Q: The target is a helix-turn-helix domain-containing protein from Actinomycetota, and the binder is a nanobody. The complex structures and the verdicts on binding are all computed, not measured. Residues are numbered straight along each chain as shown.
Target sequence: MDEKVAKTPRPHMLDVDEVAELLRIKKGSAYEVIRKINAEQEARGRVVIRGRVRSDVFDALYFPEVD
Starting nanobody, the first reference: QVQLVESGGGSVQAGGSLRLSCAASGYTLDIYTVGWFRQAPGKEREGVAALRPIRGKTYYADSVKGRFTVSLDNAKNTVYLQMNSLKPEDTALYYCAAKFFGTLSPLDPESYEYWGQGTQVTVSA

Predicted complex (target, then binder):
């Protein structure tokens, strides 16, 4: 049986295509999102990978839990 | 660096309409939260309306609900505030503002990073 709902945990790192899909934005805007998040992470002394963003940092910005 | 420029302010009779524009340069507004704020003489700056294009969220102060509408024109990289049924108490200096980080206080001016210069709206009785 095929499951229609994705149950796979979100990857630890998101690439530009995943960011674009999750936010429903163009690829160019998704690159800008990743760049701005990573610049802020680097300013905090954290290691970043070009073209990718940590999913926990991304989710805190766009999919926060209210509670 | 993001630069925001407001326009469309002016004088109007009560019951009239105005449309404010907030044009941005340097960045696309579709990934920001954009807010409209106002400050009347002797009062604190207050949030009026905000738009987060990602996830399509809009927010309004109770005093303007049903009268004001915020929207984005992606092609022009411009956010609009349509103000209908204007009242003398809407008289204020209106600002647009933008933020990339933080999504929890869309009408709190202290949470915003980038600000325009303001445009005056005067509503006569």
């Amino acid at each position: 049986m095929d499951e229609k709902v994705a149950k796979t945990p979100r990857p630890h790192m998101l690439d530009v295509d995943e960011v674009a899909e999750l936010l429903r934005i163009k690829k160019g805007s998704a690159y800008e999102v990743i760049r701005k998040i990573n610049a802020e992470q680097e300013a905090r002394g954290r290691v970043v990978i070009r073209g990718r963003v940590r999913s926990d940092v991304f989710d805190a910005l766009y999919f926060p839990e209210v509670d | 660096q993001v630069q925001l420029v407001e326009s469309g302010g002016g004088s109007v009779q009560a019951g009239g309409s105005l449309r404010l524009s907030c044009a941005a340069s340097g960045y696309t507004l579709d990934i920001y939260t954009v807010g409209w704020f106002r400050q009347a003489p002797g009062k604190e700056r207050e949030g009026v309306a905000a738009l987060r294009p990602i996830r399509g969220k809009t927010y309004y102060a109770d005093s303007v609900k049903g009268r004001f509408t915020v929207s984005l024109d992606n092609a022009k990289n411009t956010v609009y505030l349509q103000m209908n049924s204007l009242k003398p108490e809407d008289t204020a200096l209106y600002y647009c503002a933008a933020k990339f980080f933080g999504t929890l206080s869309p009408l709190d001016p202290e949470s915003y990073e980038y600000w325009g210069q303001g445009t005056q709206v005067t509503v006569s009785a």
The first mutant is F100Q. F100 sits in the binder's third CDR loop and lies against the target's V33, K36 and I37. Is the predicted binding tighter, looser or the same?

A: Looser, by prediction, so the reference stays as it is. The model finds no settled position for Q100, so its contacts can't be read. A likely reason is that a polar side chain replaces a greasy one beside the target's V33 and I37.

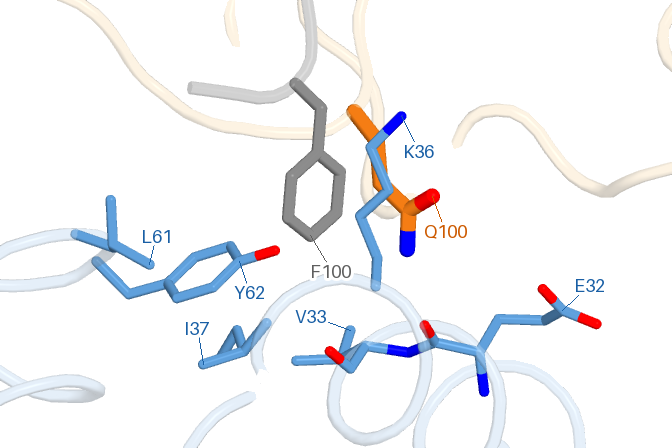
F100Q in close-up, with the old side chain gray, the new one orange and the target's E32, V33, K36, I37, L61 and Y62 blue. These views use one predicted model apiece and draw its polar contacts as dashes; the discussion ignores those that don't recur across predictions.

Q: Next, F100I at the same position, facing the same three target residues, V33, K36 and I37. How does predicted affinity change?

A: Predicted affinity falls, and F100 stays. I100 gets no reliable placement either. Isoleucine is greasy too, so hydrophobic character alone may not be enough here; it is smaller than phenylalanine and has no aromatic ring.

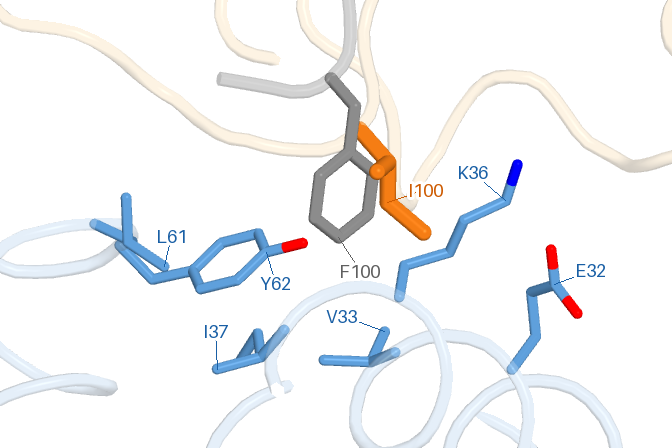
F100I in close-up, with the target's E32, V33, K36, I37, L61 and Y62.

Q: Now D30E, in the first CDR loop. D30 hydrogen-bonds to the target's S29. Does the mutant attach to the target better than before?

A: Yes, it is predicted to attach better, and D30E joins the reference. E30 keeps the hydrogen bond to the target's S29 and also rests against the target's I25. Glutamate carries the same charge as aspartate on a side chain one carbon longer, and that extra reach probably helps.

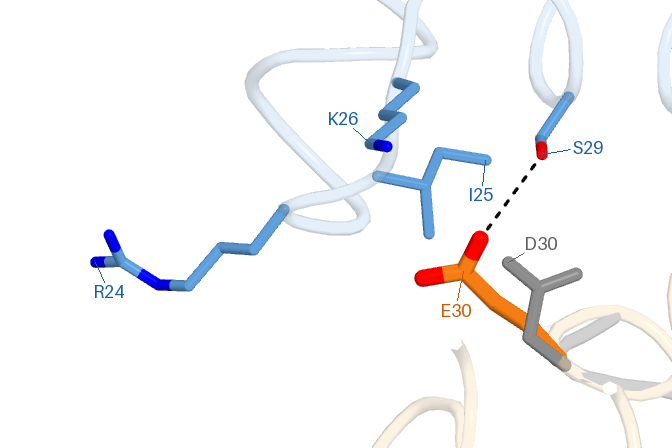
D30E in close-up, with the target's R24, I25, K26 and S29.

Q: Two positions earlier in that loop is T28Q. T28 only grazes the target's S29. How well does this mutant bind?

A: Probably better than before, according to the model, and T28Q is carried forward. Q28 hydrogen-bonds to the target's K26 and lies against it. Nearby, the binder's Y27 now touches the target's E32, while E30 gains a hydrogen bond to the backbone of K26 and contact with S29. The longer, polar glutamine seems to turn a marginal position into a real contact.

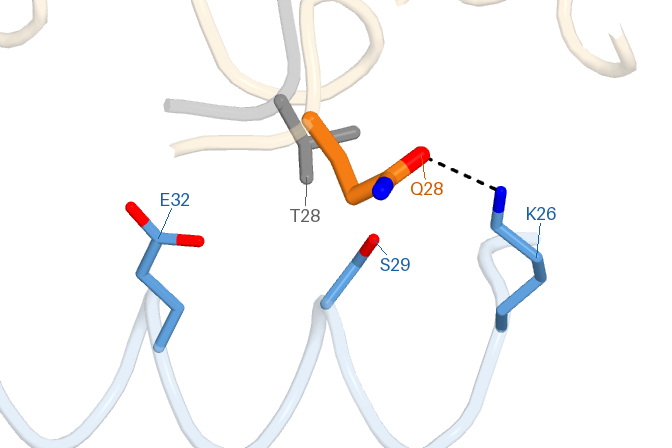
T28Q in close-up, with the target's K26, S29 and E32.

Q: Back to the third loop with F100Y. F100 still lies against the target's V33, K36 and I37. Tighter, looser or the same?

A: Much looser, by prediction, and the reference keeps F100. Y100 still touches the target's K36 and gains a hydrogen bond to the target's Y62, but its contacts with V33 and I37 are gone. Elsewhere, the binder's R52 loses its hydrogen bond to the backbone of L61, and F101 loses E40. Tyrosine keeps the ring, so the added polar hydroxyl is the likely problem, and its new hydrogen bond doesn't seem to make up for it.

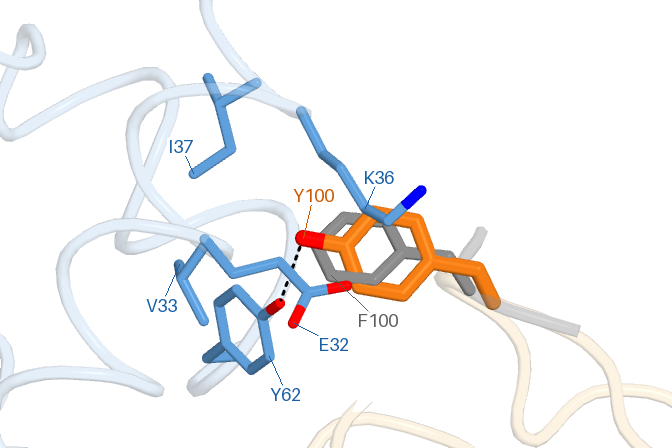
F100Y in close-up, with the target's E32, V33, K36, I37 and Y62.

Q: Q28E changes the residue that now hydrogen-bonds to the target's K26 and lies against it. How does predicted affinity change?

A: Predicted affinity rises, and E28 enters the reference. E28 stays against the target's K26 and forms a salt bridge with it, and the binder's E30 gains one to the same lysine. Glutamate is about the size of glutamine but negatively charged, so attraction to the positive lysine is the likely gain.

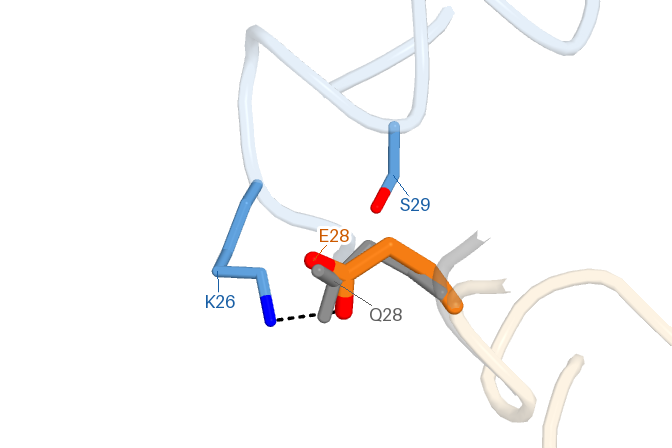
Q28E in close-up, with the target's K26 and S29.

Q: G102T is a swap in the third loop, where G102 has no steady contact with the target. Does the mutant attach better than before?

A: No, about as before in the model, and G102 is kept. T102 makes no steady contact with the target either, which fits the lack of change.

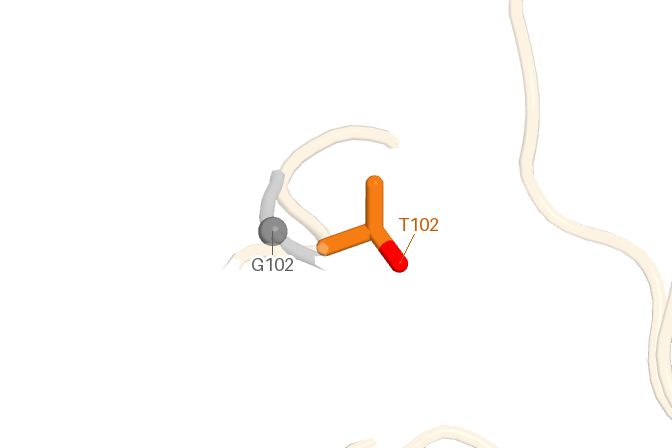
G102T in close-up, with no target residue near enough to be drawn.

Q: R55K is in the second CDR loop. In the current reference, R55 hydrogen-bonds to the backbone of the target's Y62, lies against F63 and forms a salt bridge with E65. How well does the mutant bind?

A: Probably about as well as before, by prediction, so the swap is not carried forward. K55 keeps the hydrogen bond to the backbone of Y62 and touches Y62 itself, but loses F63 and E65. The binder's Y32 gains a hydrogen bond to the target's E32, while R52 no longer lies against Y62. Both side chains are long and positive, which may be why the exchange comes out even.

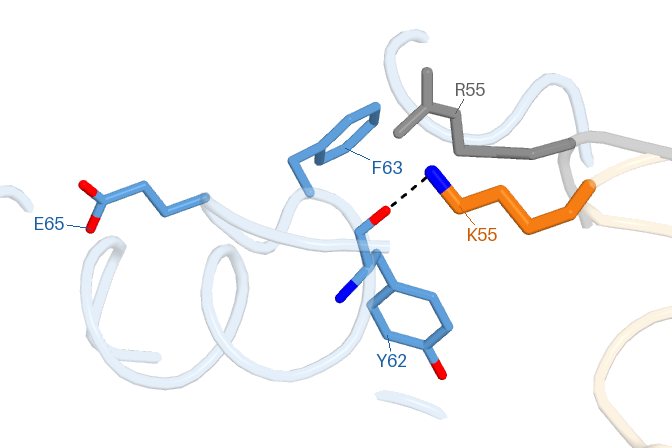
R55K in close-up, with the target's Y62, F63 and E65.

Q: The next mutant makes two swaps at once, Y27L and R55K. In the reference, Y27 has no steady contact with the target, and R55 has the contacts just described. Tighter, looser or the same?

A: Tighter, by prediction, and both swaps enter the reference. L27 only skims the target's E32, and K55 again bonds to the backbone of Y62 and touches Y62. The binder's E28 gains contact with S29 and a hydrogen bond from its own backbone to E32, and I31 reaches I25. Against that, R52 loses its hydrogen bond to the backbone of L61 and its contact with Y62, and F101 loses I37. R55K alone came out even, so the gain seems to need Y27L, by itself or together with K55; Y27L alone is untested. The contacts don't clearly explain it.

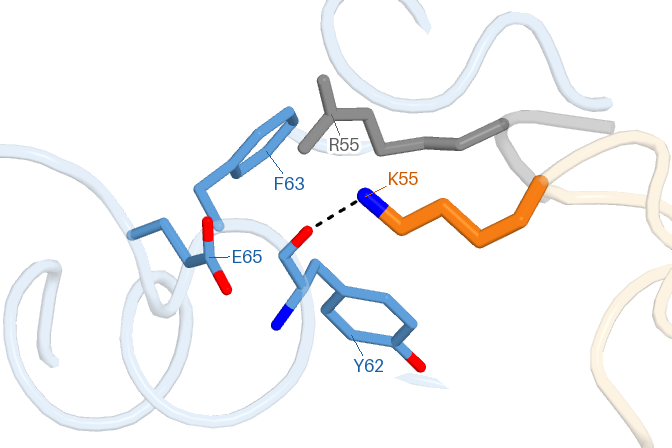
R55K, from the mutant that also carries Y27L, in close-up with the target's Y62, F63 and E65.

Q: F100I returns, this time on the updated reference, where F100 still touches the target's V33, K36 and I37. How does predicted affinity change?

A: Predicted affinity falls a long way, and F100 stays. I100 has a readable position now, but it touches only K36. The binder's F101 picks up K36 and I37, while E30 loses its hydrogen bond to the backbone of K26 and K55 loses its bond to the backbone of Y62. Again, the smaller side chain without a ring probably fills the space less well.

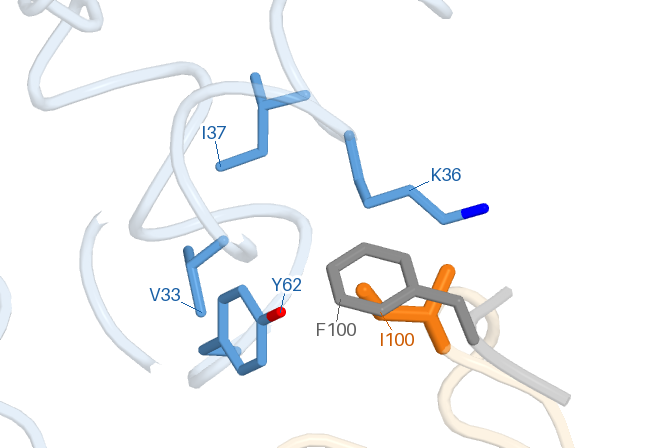
F100I on the updated reference, in close-up with the target's V33, K36, I37 and Y62.

Q: E28D shortens the first-loop residue that has a salt bridge with the target's K26, contact with S29 and a backbone hydrogen bond to E32. Does the mutant attach better than before?

A: No, it is predicted to attach less well, and E28 is kept. D28 hydrogen-bonds to the target's S29 and keeps its backbone bond to E32, but the salt bridge with K26 is gone, and its negative charge sits close to that of E32. The charge is the same as before, so the shorter reach is the likely fault.

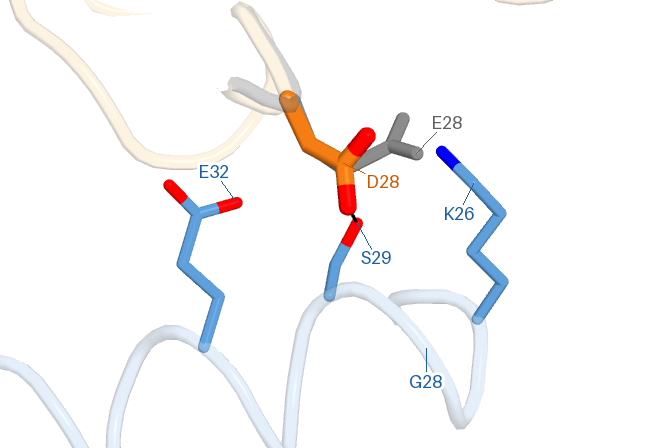
E28D in close-up, with the target's K26, G28, S29 and E32.

Q: F101W enlarges the third-loop residue that lies against the target's E40 and L61. How well does this mutant bind?

A: Probably far less well than before, in the model's view, so F101 remains. W101 hydrogen-bonds to the backbone of L61 and touches L61 and Y62, but E40 is lost, and so is the hydrogen bond between the binder's Y114 and the target's K36. The bulkier ring system may not fit without disturbing its surroundings.

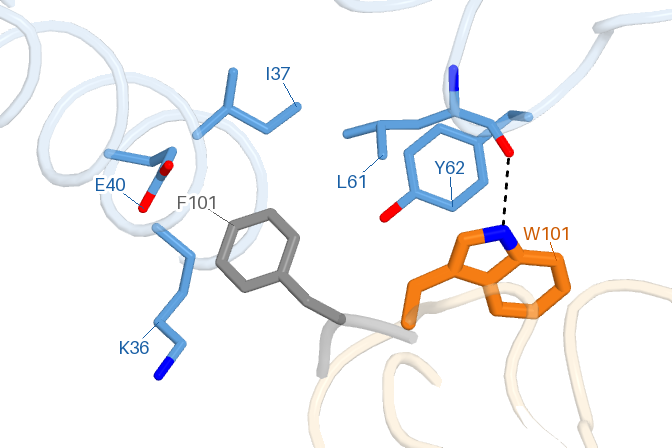
F101W in close-up, with the target's K36, I37, E40, L61 and Y62.

Q: F100Y also returns on the updated reference, with F100 against the target's V33, K36 and I37. Tighter, looser or the same?

A: Much looser, by prediction, and the reference is unchanged. As before, Y100 touches K36 and hydrogen-bonds to Y62 but loses V33 and I37. The polar hydroxyl still looks like a poor match for this greasy spot.

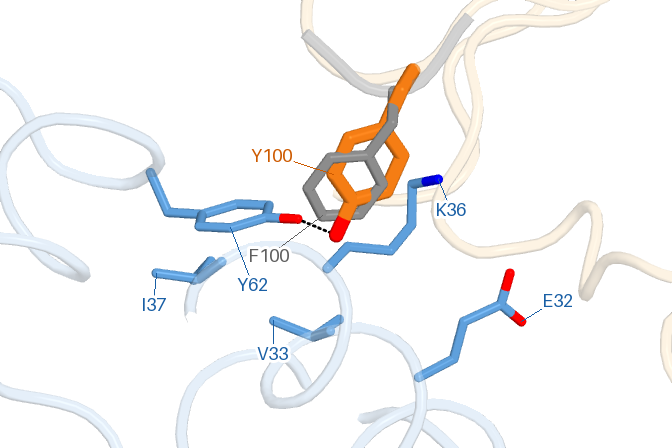
F100Y on the updated reference, in close-up with the target's E32, V33, K36, I37 and Y62.

Q: Another double mutant: Y32E in the first loop and Y114E in the third. Y32 hydrogen-bonds to the target's E32 and lies against E32 and K36; Y114 hydrogen-bonds to K36. How does predicted affinity change?

A: Predicted affinity falls a long way, and both tyrosines stay. Neither new glutamate gets a dependable position, so there are no contacts to compare. Negative charge near the target's acidic E32 may be part of the cause, but the two swaps come together and their shares can't be separated.

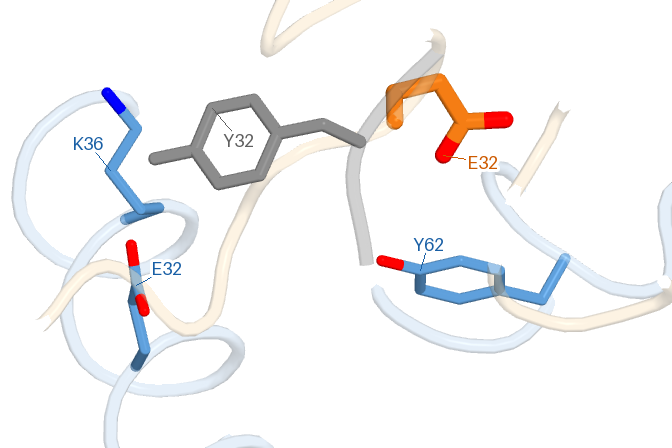
Y32E, laid onto the earlier design's pose, in close-up with the target's E32, K36 and Y62.

Q: F101I tries a smaller side chain where F101 lies against the target's E40 and L61. Does the mutant attach better than before?

A: No, it is predicted to attach far less well, and F101 is kept. I101 still touches L61 but not E40, and the binder's Y114 again loses its hydrogen bond to K36. Isoleucine is smaller than phenylalanine and has no ring, so it probably leaves the spot underfilled.

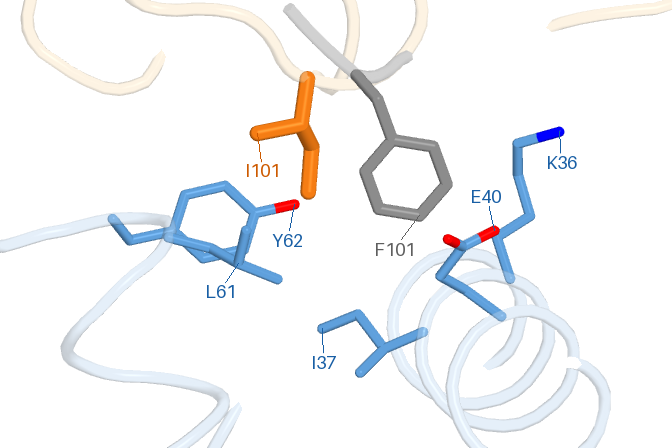
F101I in close-up, with the target's K36, I37, E40, L61 and Y62.

Q: F100R puts a positive charge where F100 meets the target's V33, K36 and I37. How well does it bind?

A: Probably far less well than before, by prediction, and F100 stays. The model can't place R100 with any confidence. A charged side chain suits V33 and I37 poorly, and the positive K36 would be expected to repel it.

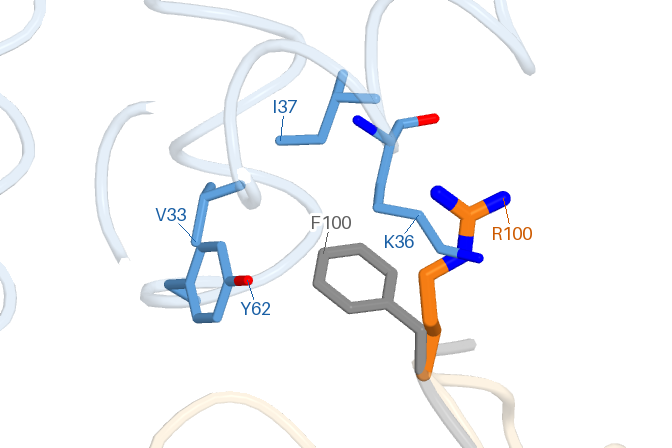
F100R, laid onto the earlier design's pose, in close-up with the target's V33, K36, I37 and Y62.

Q: R52L is in the second loop, where R52 now makes only slight contact with the target's L61 and Y62. Tighter, looser or the same?

A: Much looser, by prediction, so R52 is retained. L52 has no steady contact with the target. The binder's F101 moves onto Y62 and loses E40, and Y114 loses its hydrogen bond to K36. R52 touches so little that its own contacts don't explain so large a drop.

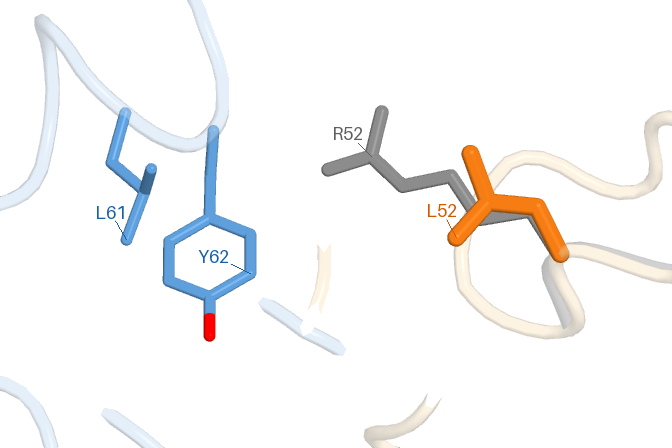
R52L in close-up, with the target's L61 and Y62.

Q: L27D places an acid where L27 just brushes the target's E32. How does predicted affinity change?

A: Predicted affinity falls, and L27 stays. D27 forms a salt bridge with the target's K36, but it also sits near the like-charged E32. The binder's E28 swaps S29 for K26 and loses its backbone bond to E32; I31 trades I25 for K36, and Y32 hydrogen-bonds to K36. Repulsion from E32 may outweigh the new salt bridge.

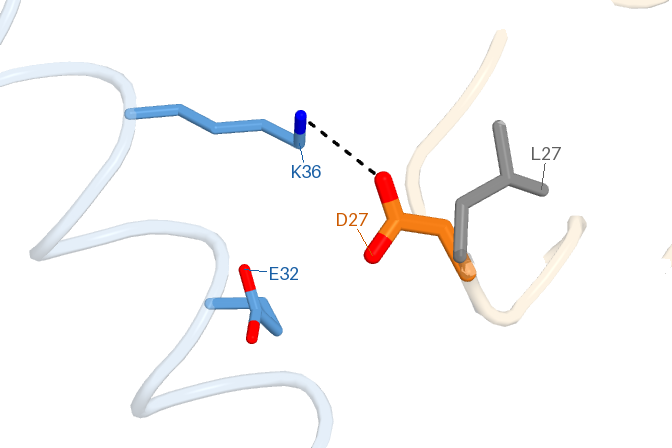
L27D in close-up, with the target's E32 and K36.

Q: The last mutant pairs E28T with E30D. E28 has its salt bridge with the target's K26, contact with S29 and a backbone bond to E32. E30 touches I25 and S29 and hydrogen-bonds to S29 and to the backbone of K26. Does it attach better than before?

A: No, it is predicted to attach far less well, and both glutamates stay. T28 hydrogen-bonds to E32 through both side chain and backbone, but has no link to K26. D30 keeps only its hydrogen bond to S29. Lost charge at 28 and lost reach at 30 are both plausible causes, though this mutant can't divide the blame.

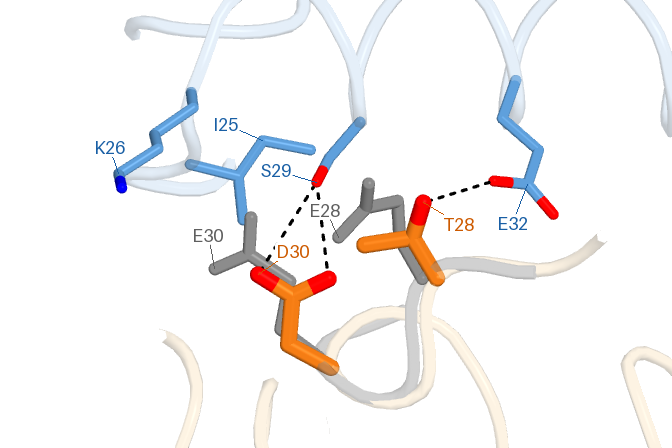
E28T and E30D in close-up, with the target's I25, K26, S29 and E32.

Q: Which design is best overall?

A: The reference set by the Y27L and R55K mutant. It differs from the start by Y27L, T28E, D30E and R55K, and its predicted binding is far better, though the model is only moderately confident of the interface.
Best design: QVQLVESGGGSVQAGGSLRLSCAASGLELEIYTVGWFRQAPGKEREGVAALRPIKGKTYYADSVKGRFTVSLDNAKNTVYLQMNSLKPEDTALYYCAAKFFGTLSPLDPESYEYWGQGTQVTVSA

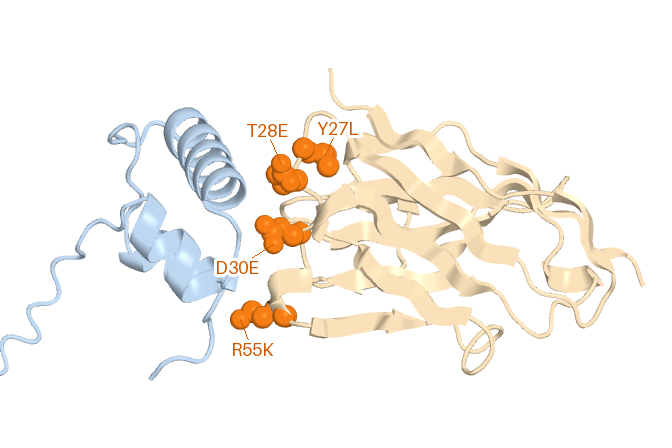
The whole complex of the best design, with the target pale blue, the binder pale orange and the side chains that differ from the start shown as orange spheres.

Q: What does this target want from a binder?

A: The predictions favor acidic side chains with reach in the first loop. Glutamate at 28 pairs with the target's K26, and it beats glutamine and aspartate there. Glutamate at 30 beats aspartate in the starting design, reaching I25 as well as S29. But acid is not welcome everywhere in that loop: at 27, beside the target's E32, leucine is favored over aspartate, and the pair of glutamates at 32 and 114 does badly, though which one matters more is unknown.

In the third loop, the predictions favor phenylalanine at both 100 and 101. Position 100, against V33, K36 and I37, seems to need a side chain that is both aromatic and greasy: glutamine, arginine, isoleucine and tyrosine all fare worse. Position 101, against E40 and L61, seems to need phenylalanine's size, since tryptophan and isoleucine both lose heavily.

In the second loop, arginine is favored over leucine at 52, for reasons the contacts leave open. At 55, lysine and arginine look interchangeable when swapped alone, and both bond to the backbone of Y62. Position 102 makes no steady contact, and its one swap changes little. The main things to avoid are polar or charged groups at 100, a change of size at 101, and extra negative charge close to the target's E32.